Interviewer: The target's only tryptophan sits between two aspartates, in a strand at the binding site. What protein is this?

Designer: A PepSY domain-containing protein from an unclassified Mesorhizobium, and the binder is a nanobody. All structures and outcomes here are computed predictions, with nothing measured.

Interviewer: The target sequence is MNDNEADERVAFALGITVEELAELDWDITDNSSDDGLLYSYIVTVQPDGPPHIVDKIDGLDPATLSVHIDANVFDEPDGPEEE

The starting nanobody, numbered sequentially along its chain, is EVQLVESGGGLVQPGGSLRLSCAASGRTLSDYNTAWFRQAPGQEREFVAGILRFGGVTLYADSVRGRFTNSRDNSKNTLYLQMNSLRAEDTAVYYCAAATPHDFRFRRGSTGVDYWGQGTLVTVSS

Predicted starting complex, target first:
């Protein structure tokens, strides 16, 4: 998965467009066990980000500027071949 | 470029405490995602604790949660690691780490760390 495709998936999970995400300074990190079991990703955003974008991010914790997104965000939505 | 210098390591008995410091120079630590890693002899470096540059979000390895507390003092450009209830398995060289923002995934074998300190040895022995 290239970086642009990865960013599109993150933006979708946050409820914003990739263009809106590109206007933010943001980070992503894994939330996983020591054994490598991935529980979620944690996205954090700049404290002084544009309000018209930041206000769209549902579930953003105002104290930490963070939100958890689903561990499958980068998984390919894939079905088996027909038959 | 940022330079990182760890201090505070030493010999301690099980159940004891130590506080590690990582003084940074050259750049402001608040611009980086930061972490502590450790490496025991014959092992790969492993993530211990992290502080993301935004929101003060902290992360801990399961093996240290509840015993270790990391913090960052931006006015002193310094990371701290308070280690309580130390165990023999905590014996390692501890490294301060800083990474450029965006995609820093602490648990992927330190991939994405741009700057490392020299390390400080912690020995927990009865």
């Amino acid at each position: 998965m290239n970086d642009n495709e990865a960013d599109e998936r993150v933006a979708f999970a946050l409820g914003i467009t990739v263009e809106e995400l590109a206007e933010l300074d943001w980070d992503i990190t894994d939330n996983s066990s020591d054994d490598g079991l991935l529980y979620s990703y944690i996205v954090t955003v700049q404290p002084d980000g544009p309000p018209h974008i930041v206000d769209k991010i549902d579930g953003l914790d105002p104290a930490t500027l963070s939100v958890h997104i689903d561990a499958n965000v980068f998984d390919e939505p894939d079905g088996p071949e027909e038959e | 470029e940022v330079q990182l210098v760890e201090s505070g390591g030493g010999l301690v008995q099980p159940g004891g405490s130590l506080r590690l410091s990582c003084a940074a120079s050259g750049r402001t630590l608040s611009d980086y995602n930061t972490a502590w890693f450790r490496q025991a002899p014959g092992q790969e470096r492993e993530f211990v604790a992290g502080i993301l540059r935004f929101g003060g979000v902290t992360l801990y390895a399961d093996s240290v949660r509840g015993r270790f507390t990391n913090s960052r003092d931006n006015s002193k450009n310094t990371l701290y690691l308070q280690m309580n209830s130390l165990r023999a398995e905590d014996t390692a060289v501890y490294y301060c780490a800083a990474a450029t923002p965006h995609d820093f995934r602490f648990r992927r074998g330190s991939t994405g760390v741009d700057y490392w300190g020299q390390g400080t040895l912690v020995t927990v022995s009865s």

The first mutant is L59->R, in the binder's CDR2.

Designer: The leucine only grazes target T29, D30 and I42. Arginine is predicted to weaken binding, and the complex cannot be modelled reliably. Such light contacts don't explain why. The starting design remains the template, the one each mutant is built on and compared with.

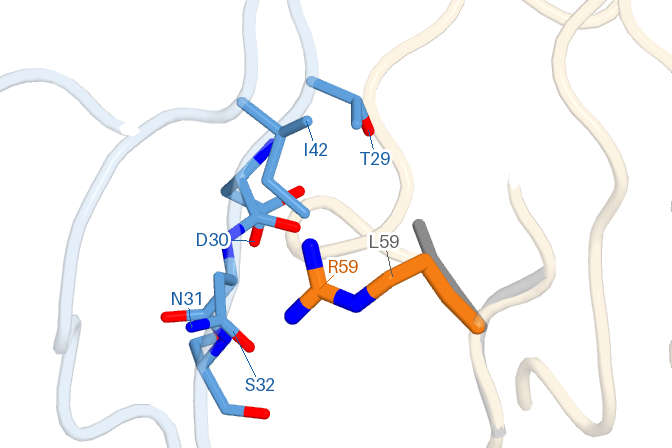
L59->R overlaid on the earlier pose near target T29, D30 and I42, with the old side chain gray, the new one orange and target residues blue. Only one of the repeated predictions is pictured each time, with dashes for its possible hydrogen bonds; the text goes by what most predictions agree on, which may be fewer bonds.

Interviewer: What about N33->T + L59->R?

Designer: This adds a CDR1 swap, where N33 hydrogen-bonds to target D27. The pair is a poorer predicted binder, again with an uncertain placement. Since L59->R is unfavorable alone, threonine's own effect is unclear.

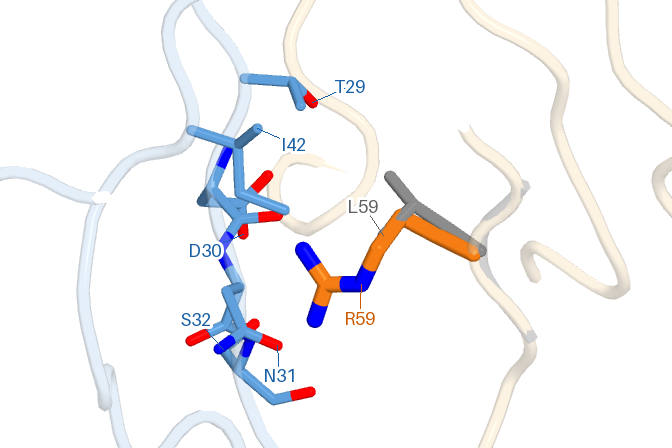
L59->R from the double mutant, overlaid on the earlier pose beside target T29, D30 and I42.

Interviewer: And D103->Y, in CDR3?

Designer: The aspartate rests against target I28. Tyrosine is predicted to strengthen binding. It nestles among target A6, W26, I28 and F74 and hydrogen-bonds to the side chain and backbone of D7. Binder F104 also gains contact with target D27 and T29, and binder R105 with D30. An aromatic ring probably suits this nonpolar patch better than a negative charge on an already acidic target. This becomes the template.

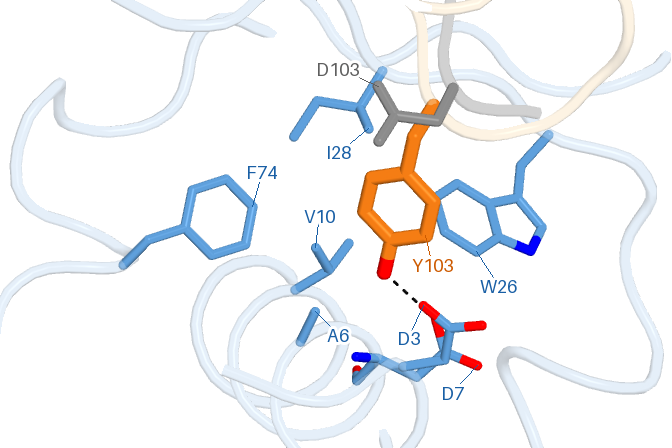
D103->Y among target A6, D7, W26, I28 and F74.

Interviewer: How does H102->K + Y103->D fare?

Designer: H102 lies against target W26 and bonds to the backbone of W26 and I28, while Y103 fills the patch just described. Predicted binding is reduced. The lysine merely brushes target D27, and the aspartate I28. Binder F104 shifts toward target A6 and F74, losing its backbone bonds to I28 and T29. The loop seems to slip off the strand, though either swap could be responsible.

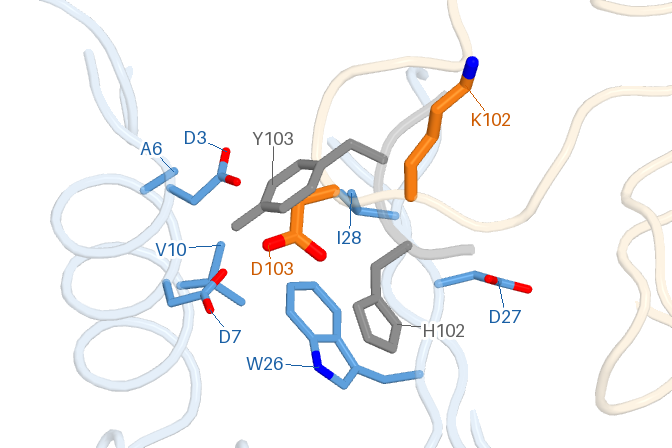
H102->K + Y103->D near target D7, W26, D27 and I28.

Interviewer: Take V57->I + R108->N.

Designer: V57, in CDR2, is in slight contact with target T44, T64 and S66, and R108, in CDR3, leans on target G36. The combination is computed to be favorable. Isoleucine settles against T64, and asparagine hydrogen-bonds to target S32 and the G36 backbone. A little more bulk at one spot and a compact polar group at the other may both help, but the credit can't be divided. Both enter the template.

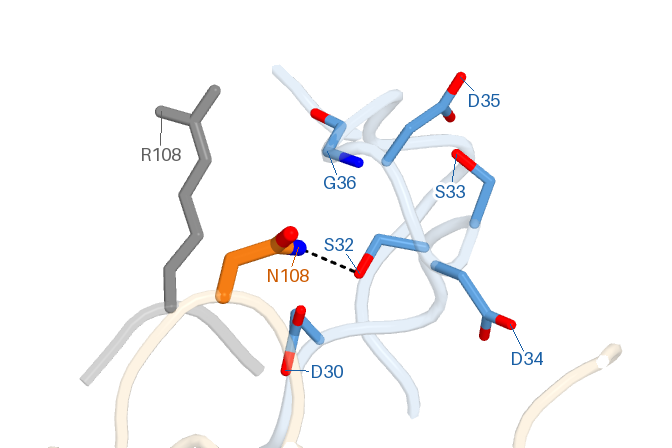
R108->N beside target S32 and G36.

Interviewer: What happens with R53->W + P101->I?

Designer: R53, in CDR2, forms salt bridges with target D25 and D27 and bonds to the W26 backbone. P101, in CDR3, skims W26 and D27. This is a much poorer predicted binder, with no dependable binding geometry. Tryptophan cannot pair with those acids, a plausible cause, although the proline changes too.

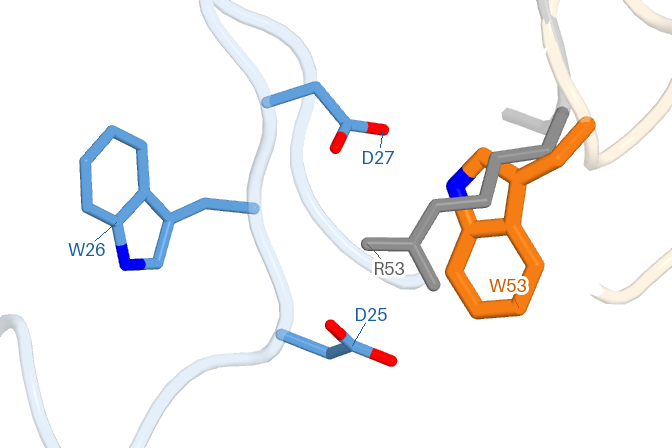
R53->W overlaid on the earlier pose at target D25, W26 and D27.

Interviewer: And R53->Y + F54->N?

Designer: Alongside that salt-bridging arginine, F54 spreads over target D25, T44, V45, Q46 and P47. The swaps are predicted to diminish binding sharply, and the nanobody's position becomes uncertain. Losing a positive charge and a broad nonpolar face together probably leaves CDR2 little to hold with.

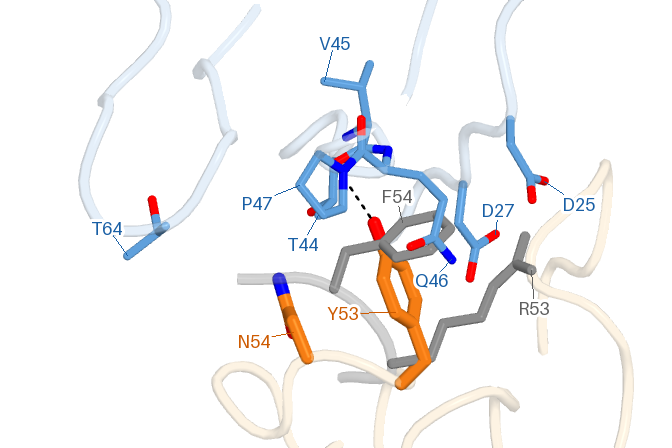
R53->Y + F54->N near target D25, D27 and T44 through P47.

Interviewer: Suppose those positions get R53->K + F54->V.

Designer: The same salt bridges and ring contacts are at stake. Predicted binding is greatly reduced, again without a trustworthy model. Lysine keeps the charge but lacks arginine's forked tip, and valine covers less surface than phenylalanine, so shape may matter at either position.

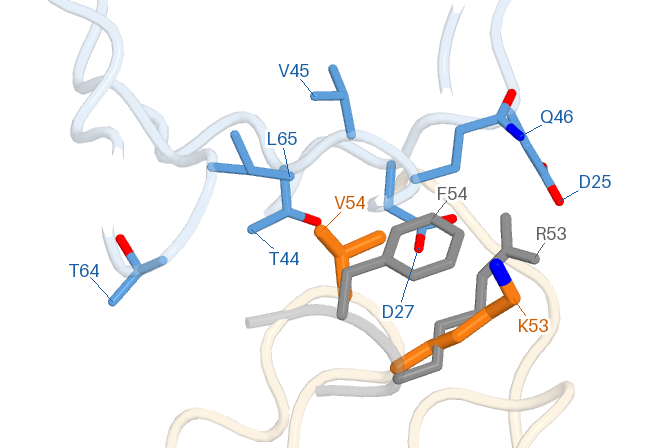
R53->K + F54->V overlaid on the earlier pose near target D25, D27, T44, V45 and Q46.

Interviewer: What does F104->R + N108->L do?

Designer: F104 lies along target D27 and T29, with backbone bonds to I28 and T29, and N108 bonds to S32 and G36. The pair is computed to be strongly unfavorable. Arginine forms a salt bridge with target D7 in the helix instead, leucine hardly reaches T29 and D30, and binder R53 and H102 lose their hold on target W26. The new charge pair apparently cannot make up for a loosened grip on the strand.

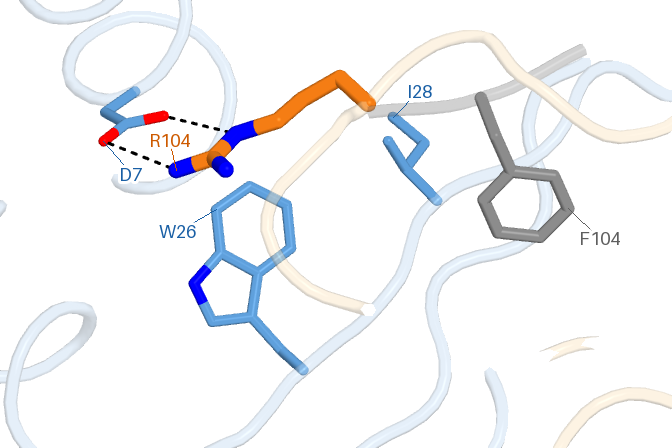
F104->R near target D7, W26 and I28, with the old binder overlaid on the new pose.

Interviewer: How about Y103->H?

Designer: The tyrosine touches target A6, W26, I28 and F74 and bonds to D7. Histidine is predicted to weaken binding greatly. It makes no consistent contact with the target, and binder R53 loses its bond to the W26 backbone. A smaller, more polar ring likely fills this patch less well.

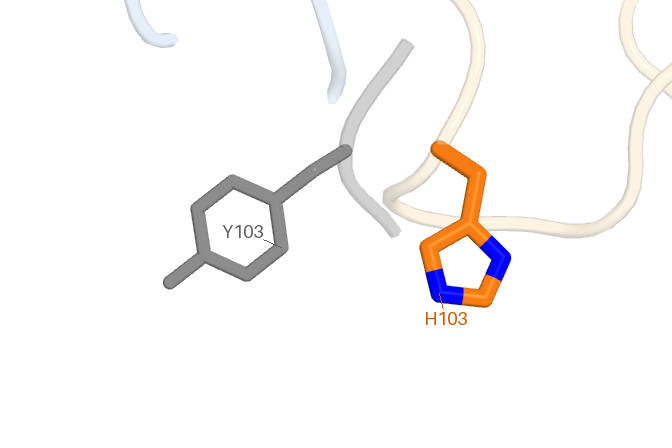
Y103->H with the old binder overlaid on the new pose and no target residue near enough to draw.

Interviewer: And P101->R + R107->Q?

Designer: P101 only skims target W26 and D27, while R107 sits against target S32 and bonds to its backbone. Predicted binding is improved. The new arginine finds no lasting partner, but the glutamine lies against target N31 and S32 and makes backbone hydrogen bonds with D30. New bonds also link binder F106 to D30, S63 to D34 and Y103 to the A6 backbone.

There are losses: binder R105's salt bridge to D30, and the bonds from binder R53 to W26 and N108 to G36. A closer backbone fit around D30 may outweigh them, and R101 could add general attraction to the acidic target. Neither swap is isolated, and both join the template.

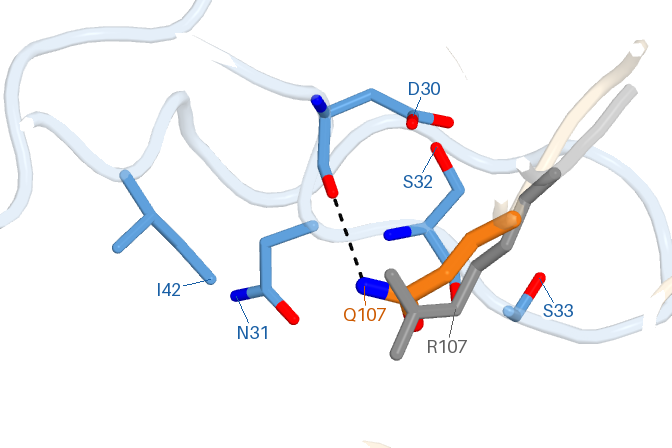
R107->Q beside target D30, N31 and S32.

Interviewer: What of H102->K + Y103->G?

Designer: H102 holds target W26 and the I28 backbone, and Y103 spans the patch between D7 and F74. Binding is predicted to diminish severely, and no reliable arrangement emerges. Both rings that meet W26 are gone, and glycine probably leaves the patch empty and the loop floppier.

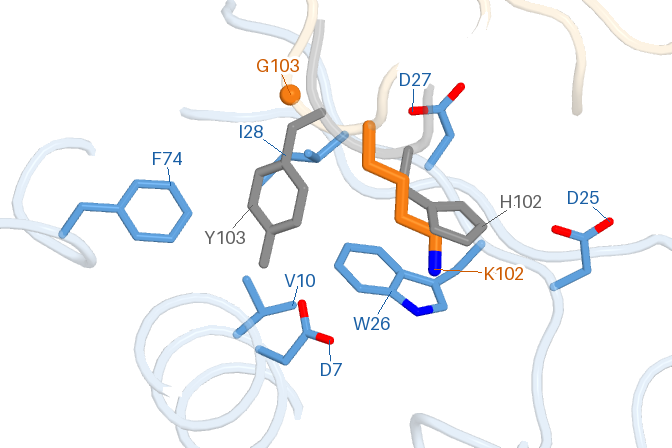
H102->K + Y103->G near target D7, W26, I28 and F74.

Interviewer: Consider I57->P + F106->G.

Designer: I57 contacts target T64, and F106 bonds through its backbone to target D30. The mutant is a far poorer predicted binder. Proline only brushes target I42, T64 and S66, while glycine keeps the D30 bond. Elsewhere, binder F54 loses contact with T44, F104 with D27, and Q107 loses a backbone bond to D30. Proline's rigidity or glycine's flexibility may disturb the loops that present these neighbors.

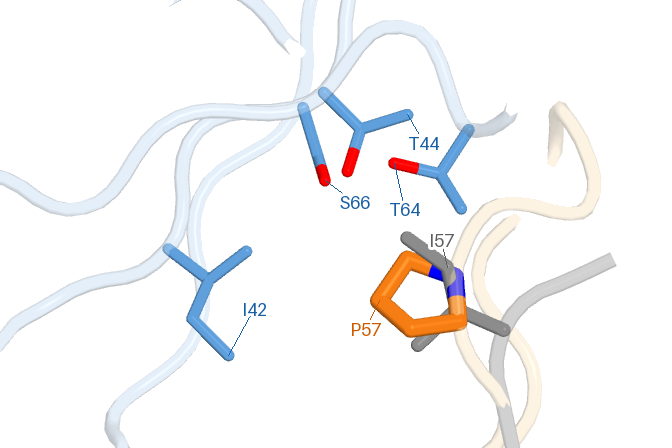
I57->P near target I42, T44, T64 and S66.

Interviewer: And R53->K + R101->L?

Designer: R53 bridges target D25 and D27, whereas R101 has no stable contact. Together the swaps are computed to be highly unfavorable. Lysine keeps the D27 bridge but not the one to D25, leucine grazes D27, and binder F104 gains contact with I28. Arginine seems better shaped to span both acids, though the lost charge at 101 could also count.

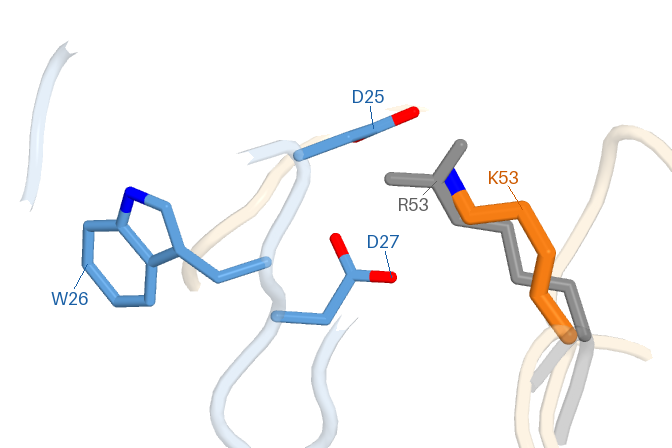
R53->K at target D25, W26 and D27.

Interviewer: What comes of R105->S + N108->W?

Designer: In this template both meet target D30, R105 by resting against it and N108 through a backbone bond. The pair is predicted to weaken binding. Both new residues hydrogen-bond to D30, and tryptophan also bonds to target S32 and contacts D30 and G36. Yet binder F106 and Q107 lose their backbone bonds with D30, suggesting that the new contacts displace a better arrangement.

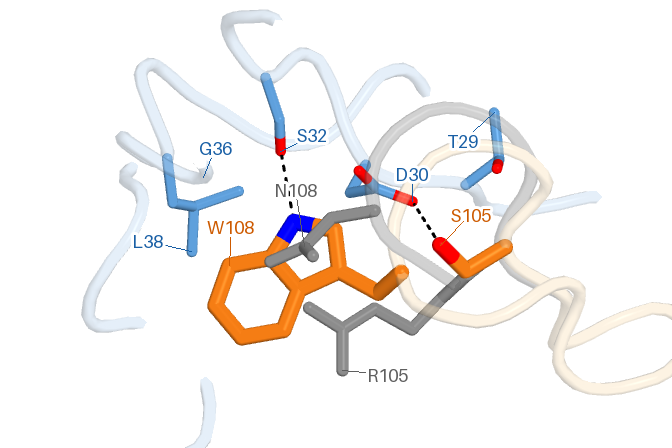
R105->S + N108->W around target D30, S32 and G36.

Interviewer: And Y103->H on the present template?

Designer: The tyrosine has its earlier contacts plus the bond to target A6. Predicted binding is reduced, though less steeply than before. Histidine now bonds to D7 and touches W26 and I28, but misses A6 and F74. Binder R105 gains a salt bridge to D30 and N108 a bond to S32, while S63 loses a bond to D34 and F106 and Q107 lose backbone bonds to D30. Again the smaller ring seems an incomplete substitute.

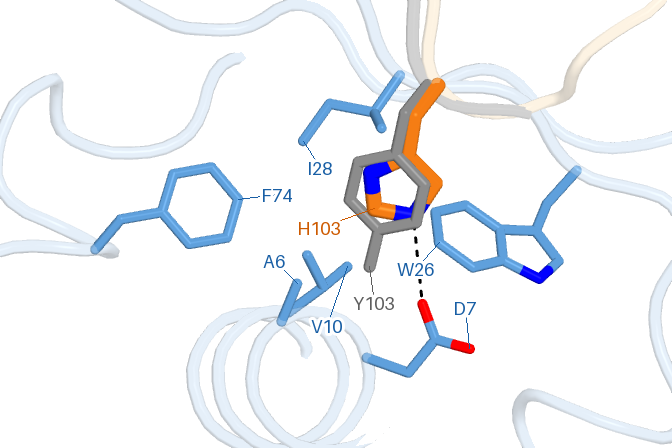
Y103->H among target A6, D7, W26, I28 and F74.

Interviewer: What about Y103->A + F104->L?

Designer: Y103 occupies the patch beside target W26, and F104 runs along target D27 to T29. This is a much poorer predicted binder that cannot be placed with confidence. Removing both rings likely strips away too much packing, though their shares can't be separated.

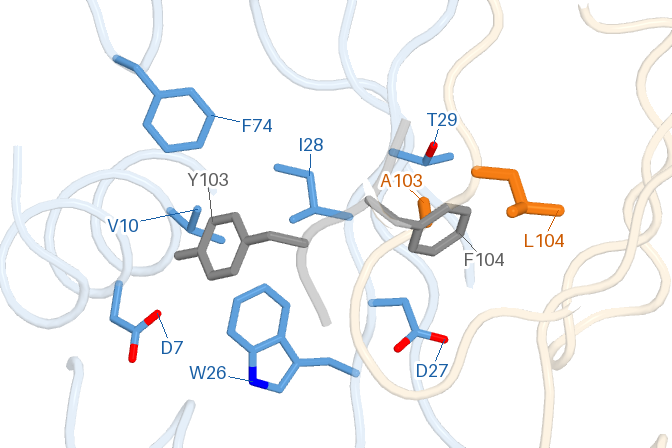
Y103->A + F104->L overlaid on the earlier pose near target D7, W26 through T29 and F74.

Interviewer: Which design comes out best overall?

Designer: The one carrying V57->I + P101->R + D103->Y + R107->Q + R108->N. It is a far better predicted binder than the start, with a confidently modelled interface.

Its sequence is EVQLVESGGGLVQPGGSLRLSCAASGRTLSDYNTAWFRQAPGQEREFVAGILRFGGITLYADSVRGRFTNSRDNSKNTLYLQMNSLRAEDTAVYYCAAATRHYFRFQNGSTGVDYWGQGTLVTVSS

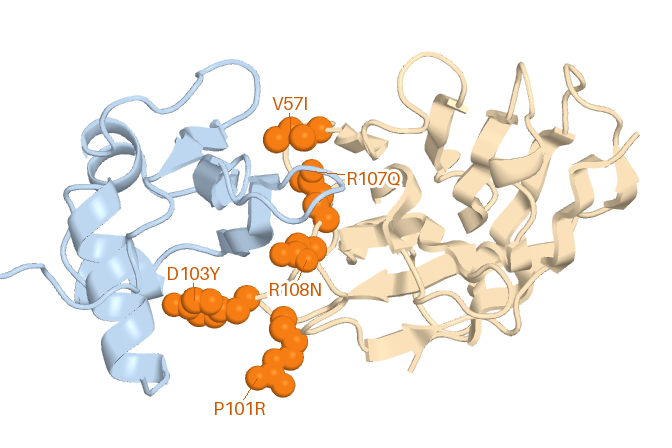
The final complex, with the target pale blue, the binder pale orange and the side chains that differ from the start as orange spheres.

Interviewer: So what does this target want from a binder?

Designer: The predictions favor a CDR3 that follows the target strand from W26 to S32, with backbone bonds at I28, T29 and D30. The clearest preference is tyrosine at binder position 103, covering the nonpolar patch and bonding to target D7.

Evidence from paired swaps favors H102 and F104 on either side, arginine at 53 to span target D25 and D27, and a broad ring at 54 over target T44 to P47. It also leans toward isoleucine at 57, arginine at 101, and neutral amides at 107 and 108.

The predictions disfavor smaller or acidic residues at 103, arginine at 59, and combinations that remove R53 or disrupt the backbone bonds to the strand. Even on a target this acidic, added positive charge appears to be no substitute for fit.